The site on this bacterial MarR family EPS-associated transcriptional regulator posed a problem of mixed chemistry. Its helices, strands and loops set basic side chains (R22, K40, R60) among amides (Q21, N36, N52), aromatic rings (Y37, Y62) and an acid (D44). A nanobody had to accommodate the charges and satisfy the polar groups while still packing closely.

Target sequence: MDQDTNLKLLRYLEAHPQVSQRELAEHLGVSLGKANYCLKALIDKGMVKARNFKNSDNKRSYLYLLTPKGIERKASITVSFLQRKMEEYEHLKHEIAQLQQEVAENGANDEQAGGPKA

Starting nanobody: QVQLVESGGGVVQTGDSLMLSCTVSGHISKIYVSGWFRQTPRKQREFVAAIGSIDDDTIYGNSVKGRFTVSRDNAKNMVYLRMNSLKPEDTAVYFCAVSETLIEEDDDPDLYSYWGQGTQVTVSS

Here is the predicted structure of the unmutated complex.
Amino acid sequence: MDQDTNLKLLRYLEAHPQVSQRELAEHLGVSLGKANYCLKALIDKGMVKARNFKNSDNKRSYLYLLTPKGIERKASITVSFLQRKMEEYEHLKHEIAQLQQEVAENGANDEQAGGPKA
Amino acid sequence: QVQLVESGGGVVQTGDSLMLSCTVSGHISKIYVSGWFRQTPRKQREFVAAIGSIDDDTIYGNSVKGRFTVSRDNAKNMVYLRMNSLKPEDTAVYFCAVSETLIEEDDDPDLYSYWGQGTQVTVSS
Repeated sequence: MDQDTNLKLLRYLEAHPQVSQRELAEHLGVSLGKANYCLKALIDKGMVKARNFKNSDNKRSYLYLLTPKGIERKASITVSFLQRKMEEYEHLKHEIAQLQQEVAENGANDEQAGGPKA
Repeated sequence: QVQLVESGGGVVQTGDSLMLSCTVSGHISKIYVSGWFRQTPRKQREFVAAIGSIDDDTIYGNSVKGRFTVSRDNAKNMVYLRMNSLKPEDTAVYFCAVSETLIEEDDDPDLYSYWGQGTQVTVSS
């Protein structure tokens, strides 16, 4: 299970601890089996704790809580994700500056102003 | 591989009690739900009872509430069904089943990972 899926899952469970697995699958855009697999993996690793919340009509409802390990993992992934996004932002900023320079040079050439003189 | 073996079935009289056992063996990582189902020749498989491993919370089918008790012994990898006040309509083949995942619909047999071969319970009038 990749880190982006882990982050989405940890964030959603933190915000919606009473979510059903079918609702979780819909939110993540995955099959019920995939959502179940991902959730089981977090529980087995000790990042999420499940409690039987209430039962009715042959159904179980669970309450999901992030453990201290889960909170720490979420924070770690969040930092890594932010760092990646900041790098992407700097690359995009640099590209925009280059394009702006090219537009300015094309405008100068059209005016016969040419490049700078030595 | 994973194997479930039921035992304790037999022929009893109306009003009797009986205890079924299910032994789980093989390579299984973790059991989250253990359940009992029953089958008669003319009917779909009926949910009887289930027990969850998180809080040992139990769920019972309506026809057995108050008469049957499901339990487990994690150290022995055993699941039990105590059946009290048995009636002729309890006559069926009883199956144990386990799931390696959290189940939200305990009565859905498709959510259980492994099944036993079944044990016959016959309740005479």

All structures and outcomes here came from computed interfaces, and no affinity was measured. Residues are numbered sequentially along each chain, not by an antibody scheme. Every mutation was in the binder, and each mutant was built on and compared with the incumbent, the best design up to that point.

## Mutant 1

On this prediction, Y32E/D55Y/L102F would make binding weaker. In the starting binder, Y32 of CDR1 lay against target K40 and hydrogen-bonded to target D44, while D55 of CDR2 bonded to the backbone of target N52. L102 of CDR3 packed against target I43 and Y62. A glutamate near D44 may have been repelled, but the mutant could not be placed reliably, so the cause stayed open.

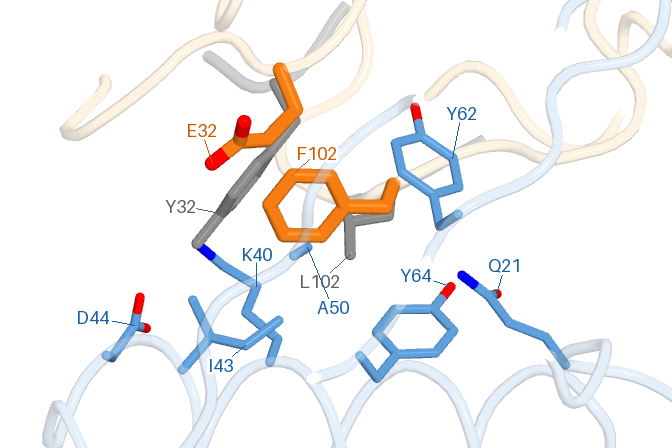
L102F and Y32E near target K40, I43, D44 and Y62, with old side chains gray, new ones orange and target residues blue. Throughout, dashed lines are the polar contacts of just the one model drawn; only those that persist from model to model count as bonds in the text.

## Mutant 2

With I51Q/E104W, predicted engagement with the target was severely impaired. Binder I51 in CDR2 had only grazed target R60, whereas E104 in CDR3 had fitted against target S20, Q21 and Y62 and bonded to the backbone of Q21. Tryptophan may have suited that polar niche poorly, though no dependable complex emerged.

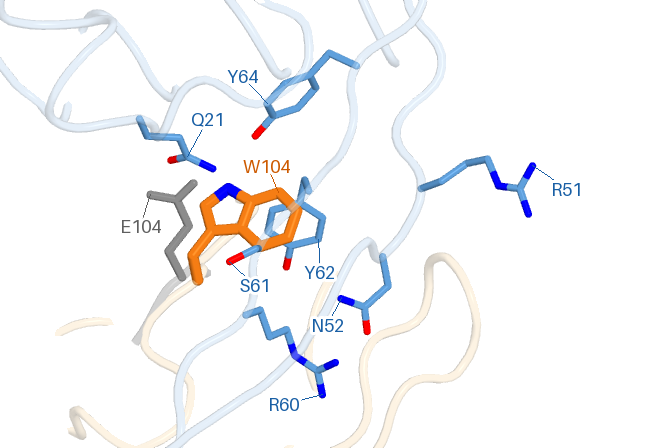
E104W, laid onto the earlier design's pose, near target Q21, R60, S61 and Y62.

## Mutant 3

As a result of Y32T/I59T, predicted affinity was lost. Binder Y32 had reached target K40 and D44, and I59 in CDR2 had rested on target N58 and R60. Both threonines offered less packing surface, a possible explanation that the uncertain model could not confirm.

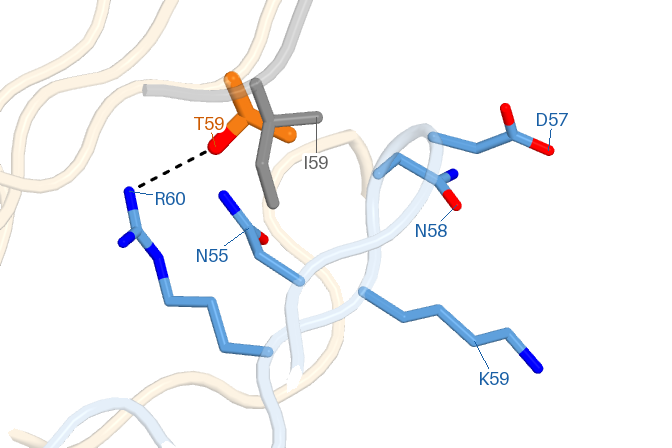
I59T near target N58, K59 and R60.

## Mutant 4

In the D57N/D107L mutant, the modelled bond with the target was about as strong as in the incumbent. Binder N57 kept the aspartate's backbone hydrogen bond to target R60 and added hydrogen bonds to target N52. In CDR3, L107 leaned on target N58 as D107 had. Neither charge seemed essential here, but with no clear gain the starting design remained the incumbent.

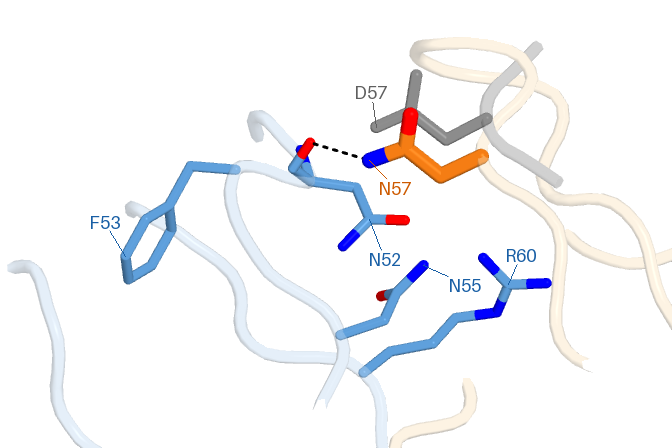
D57N near target N52 and R60.

## Mutant 5

In the calculation, I59D/I103W/D107Y rendered the binder less sticky toward the target. Binder I59 had packed on target N58 and R60, D107 on N58, and I103 had bonded through its backbone to target Y62. The mutant swapped a hydrophobe for a charge and added two bulky rings to CDR3. Its placement was too doubtful to show which mattered.

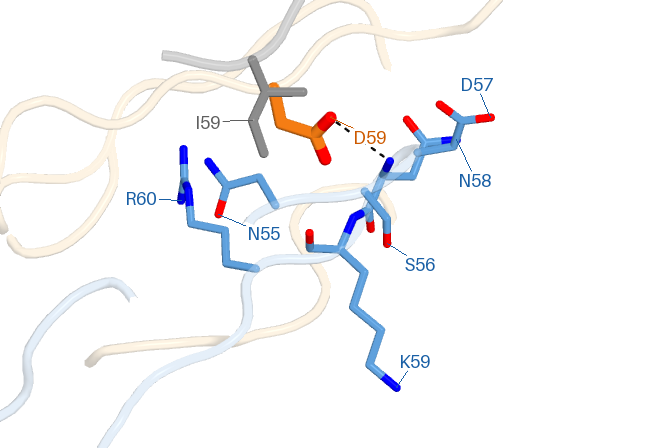
I59D near target N58, K59 and R60.

## Mutant 6

Predicted binding by L102F/I103A trailed the incumbent's by a wide margin. The backbone of these binder residues had hydrogen-bonded to target Q21, N36 and Y62, with the leucine tucked against target I43 and Y62. No convincing arrangement was found. Phenylalanine may have crowded this stretch, or alanine loosened it.

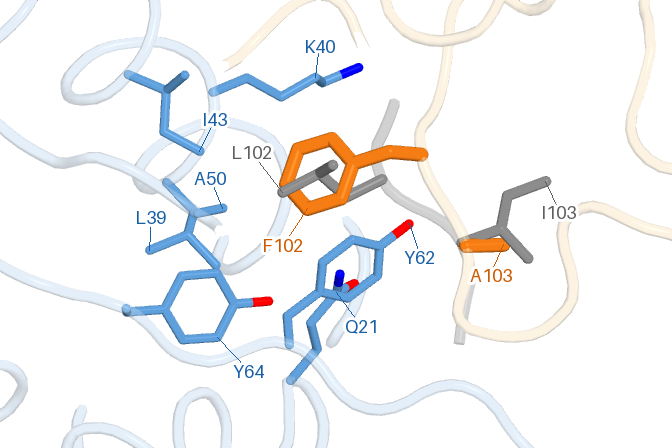
L102F and I103A near target Q21, K40, I43 and Y62.

## Mutant 7

On this prediction, Y32F/D106L would leave binding about the same. Without the hydroxyl, binder F32 lost the hydrogen bond to target D44, and it no longer packed on target K40. In CDR3, L106 gave up the salt bridge to target R60 but packed on target N58 and R60 and kept its backbone bond to N58. Binder I54 also gained contact with target N52 as D57 lost its packing there. Gains may have offset losses, and the incumbent stood.

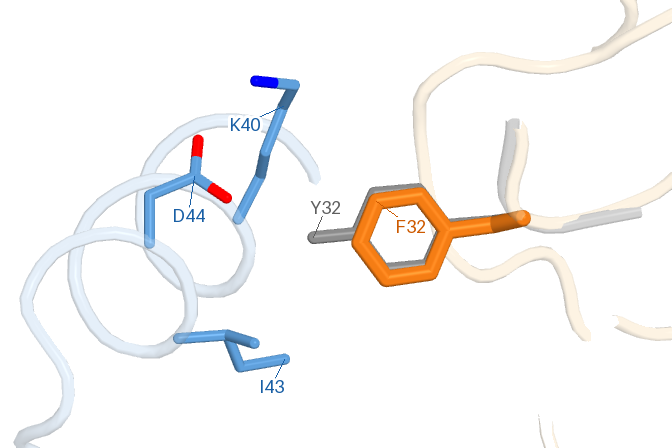
Y32F near target K40, I43 and D44.

## Mutant 8

When the binder took on V33L/L102Y/E104R, its computed engagement was badly impaired. Binder V33 in CDR1 had only brushed target R60 and Y62, while L102 and E104 had both packed on Y62. All the replacements were larger, and R104 reversed a charge near target R60. Crowding and repulsion were plausible, but there was no trustworthy structure to inspect.

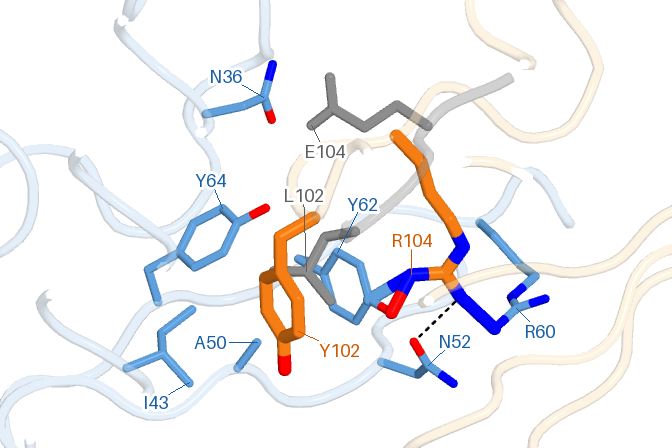
E104R and L102Y near target N36, I43, R60 and Y62.

## Mutant 9

T101R/D106E cost the binder predicted affinity. Binder T101 in CDR3 had packed on target N36 and K40, and D106 had paired with target R60. Glutamate preserved the charge, whereas arginine brought a long cation toward K40. That made R101 a suspect, although the mutant gave no reliable docked model.

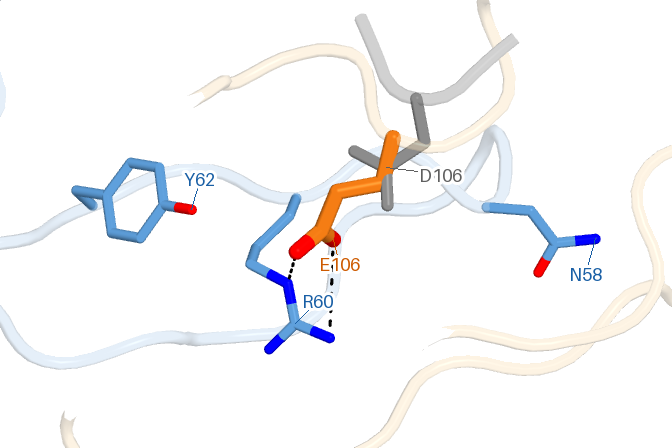
D106E near target N58, R60 and Y62.

## Mutant 10

In the A50I/E104S/D106S mutant, the modelled bond was far weaker than in the incumbent. Binder A50 in CDR2 had hardly met target R60. The serines were too short to be likely substitutes for E104 against target Q21 or D106 against R60, and they removed acids from a basic neighbourhood. The binding geometry was unresolved, so this remained an inference.

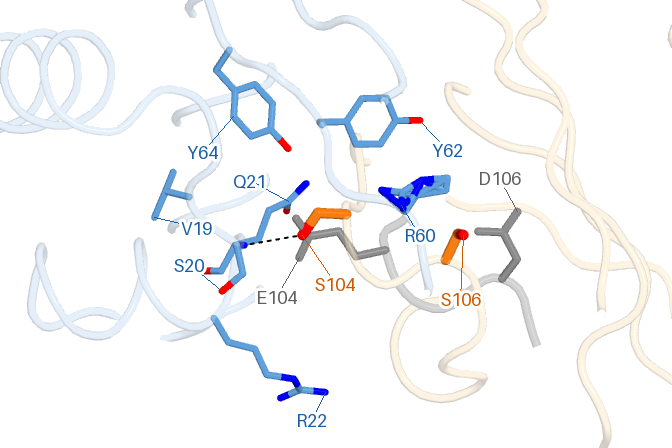
E104S and D106S near target S20, Q21, R22 and R60.

## Mutant 11

In the model, G52R/I59M/L111R rendered the binder far stickier. Binder G52 in CDR2 had scarcely reached target R60. R52 packed on target R60 and Y62 and hydrogen-bonded to target N52, Y62 and the backbone of S61, which apparently outweighed its nearness to the like charge of R60. In CDR3, L111 had made no steady contact, but R111 lay on target L32 and bonded to target N36. Binder M59 kept the packing on R60, though not on N58.

Elsewhere, binder I54 engaged target N52 and E104 bonded to target S61, while D57 lost its backbone bond to R60. The long arginines seemed to bridge gaps, though neither was tested alone. All three mutations were carried forward.

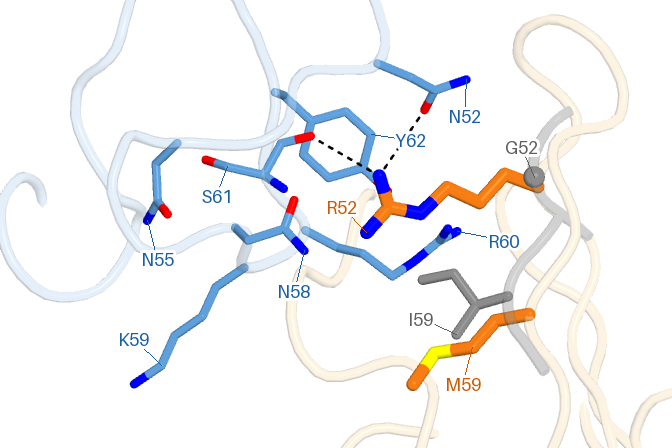
G52R and I59M near target N52, R60, S61 and Y62.

## Mutant 12

Predicted binding by M59I/R111E fell far behind that of the new incumbent. Binder I59 still packed on target R60, but E111 lost the arginine's hold on target L32 and N36. Binder T101 also slipped from target K40, and E104 from target S61. The contacts pointed toward position 111 without excluding a role for 59.

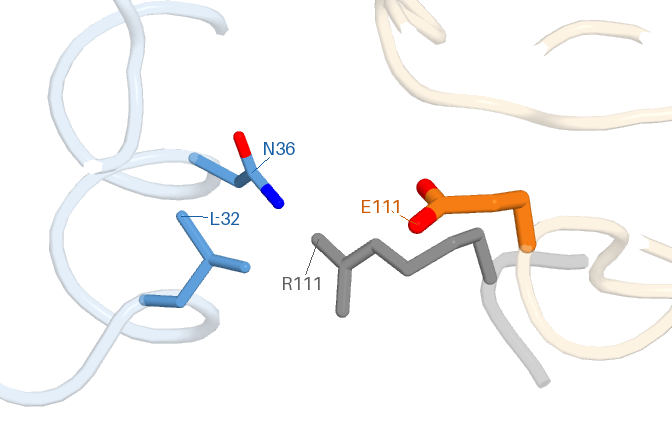
R111E near target L32 and N36.

## Mutant 13

On this prediction, R52Y/D55S/D57V would make binding much weaker. In the incumbent, binder R52 bonded to target N52, S61 and Y62, D57 formed a salt bridge with target R60, and D55 only skimmed N52. Tyrosine was unlikely to reproduce the guanidinium's bonds, and valine could form no ion pair. The mutant's position on the target was uncertain.

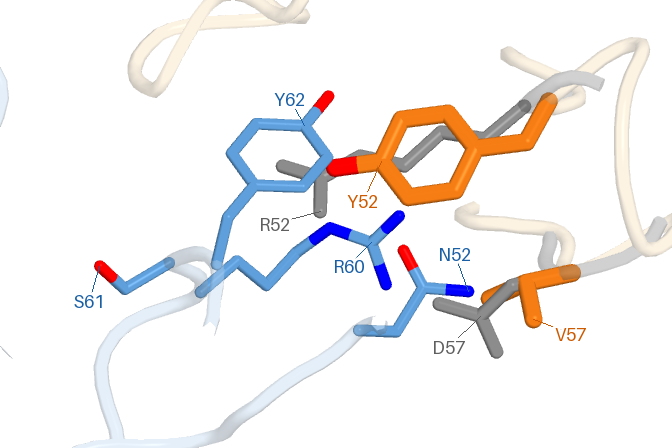
R52Y and D57V, laid onto the earlier design's pose, near target N52, R60, S61 and Y62.

## Mutant 14

With L102P/E105D, predicted engagement was enhanced. Binder P102 kept the backbone bond to target Q21 and the packing on target Y62, traded target I43 for K40, and lost the bond to target N36. D105 preserved the salt bridge to target R22. Binder E100 gained a backbone bond to K40, while I54 stopped packing on target N52. The contacts alone did not clearly explain the gain, but a compact, rigid proline may have steadied CDR3 where aromatics had fitted poorly. This mutant became the incumbent.

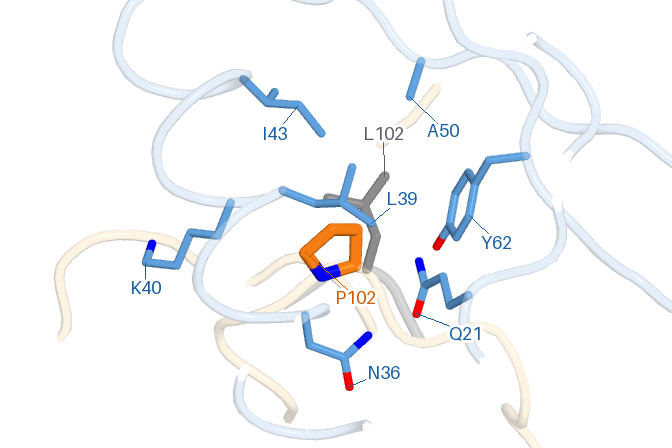
L102P near target Q21, N36, K40, I43 and Y62.

## Mutant 15

As a result of T101P/S113E, predicted affinity was gained. Binder P101 retained the threonine's packing on target N36 and K40 and added target Y37. In CDR3, S113 had lacked a steady partner, whereas E113 packed on Y37 and hydrogen-bonded to it. Binder E100 exchanged its backbone bond to K40 for packing on Y37 and K40, and E104 added a backbone bond to target Q21. Enclosing Y37 plausibly helped, and both mutations were carried forward.

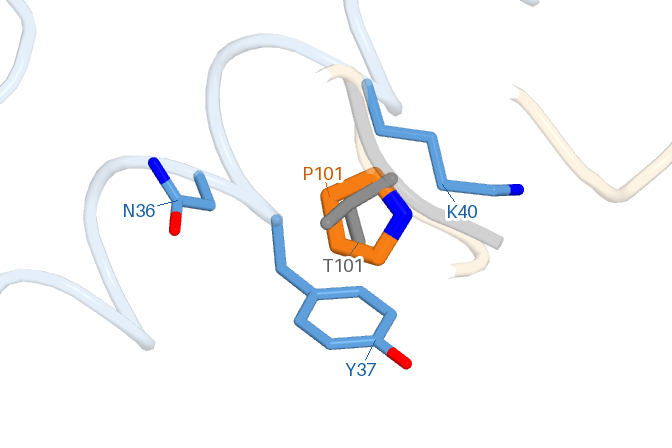
T101P near target N36, Y37 and K40.

## Mutant 16

In the Y32K/R52E/E100W mutant, the computed bond was much weaker than in the incumbent, and no credible complex formed. Binder Y32 had packed on target K40 and I43, and E100 on Y37 and K40. The mutations put a cation near K40 and removed an acid beside it. E52 might have complemented target R60, but could not donate the arginine's hydrogen bonds.

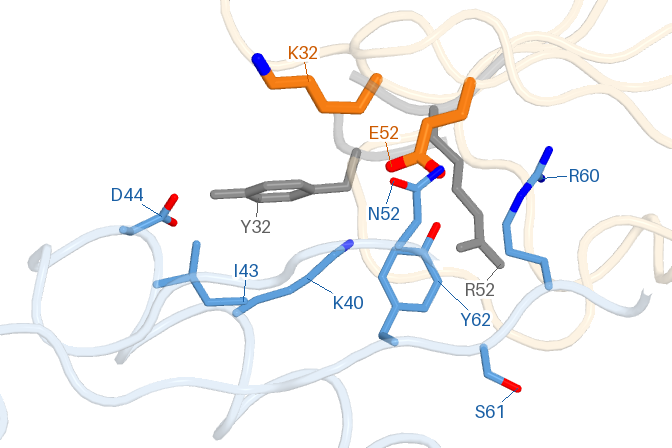
R52E and Y32K near target K40, D44, N52, R60 and Y62.

## Mutant 17

In the prediction, Y32I/I103F/E104D rendered the binder far less sticky. Binder I32 lost target K40, I43 and D44 and merely grazed target Y62. F103 kept the backbone bond to Y62. D104 still packed on Y62 but lost target S20, Q21 and S61, suggesting that charge without reach was insufficient. Binder E100 also left target Y37, and new contacts from I54 to target N52 and T58 to target R60 did not compensate.

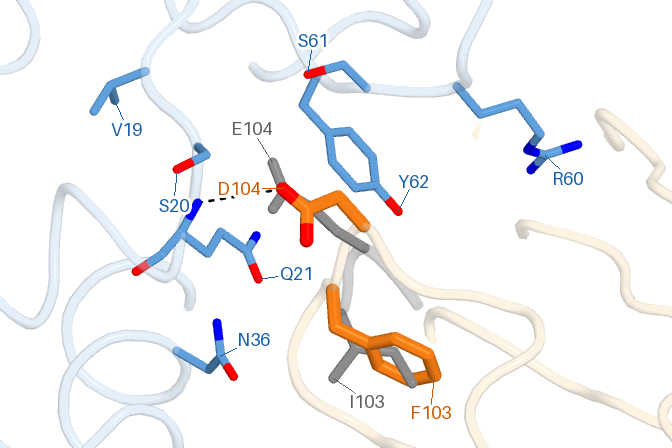
E104D and I103F near target S20, Q21, S61 and Y62.

## What the predictions favored

The best design was mutant 15, carrying G52R/I59M/T101P/L102P/E105D/L111R/S113E. Its interface was confidently modelled, and its predicted binding far exceeded that of the start.

Final nanobody: QVQLVESGGGVVQTGDSLMLSCTVSGHISKIYVSGWFRQTPRKQREFVAAIRSIDDDTMYGNSVKGRFTVSRDNAKNMVYLRMNSLKPEDTAVYFCAVSEPPIEDDDDPDRYEYWGQGTQVTVSS

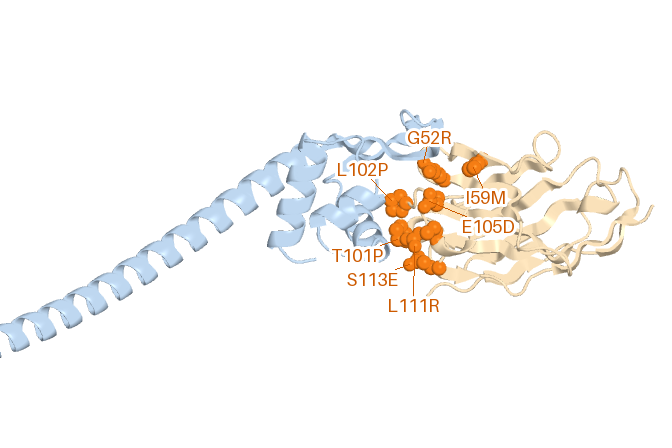
The final complex, with the target pale blue, the binder pale orange and side chains that differ from the start as orange spheres.

The predictions favored a CDR3 with compact prolines at 101 and 102 against target Y37, K40 and Y62, a backbone bond from 103 to Y62, and a full-length glutamate at 104 reaching Q21 and S61. They favored long hydrogen-bond donors at binder 52 and 111, with arginine spanning target N52, S61 and Y62 from the first and L32 and N36 from the second. Glutamates at 100 and 113 flanked target Y37, and acids at 57, 105 and 106 met target R60 and R22, although neutral residues at 57 and 106 were tolerated in the starting background. An aromatic ring at binder 32 and a hydrophobe at 59 completed the preferred surface.

The changes to avoid were aromatics at 102, any tested replacement of E104, nonaromatic residues at 32, small polar residues at 59, and loss of either new arginine. Because mutations always came in groups, these remained patterns across mutants and were not established for any single residue.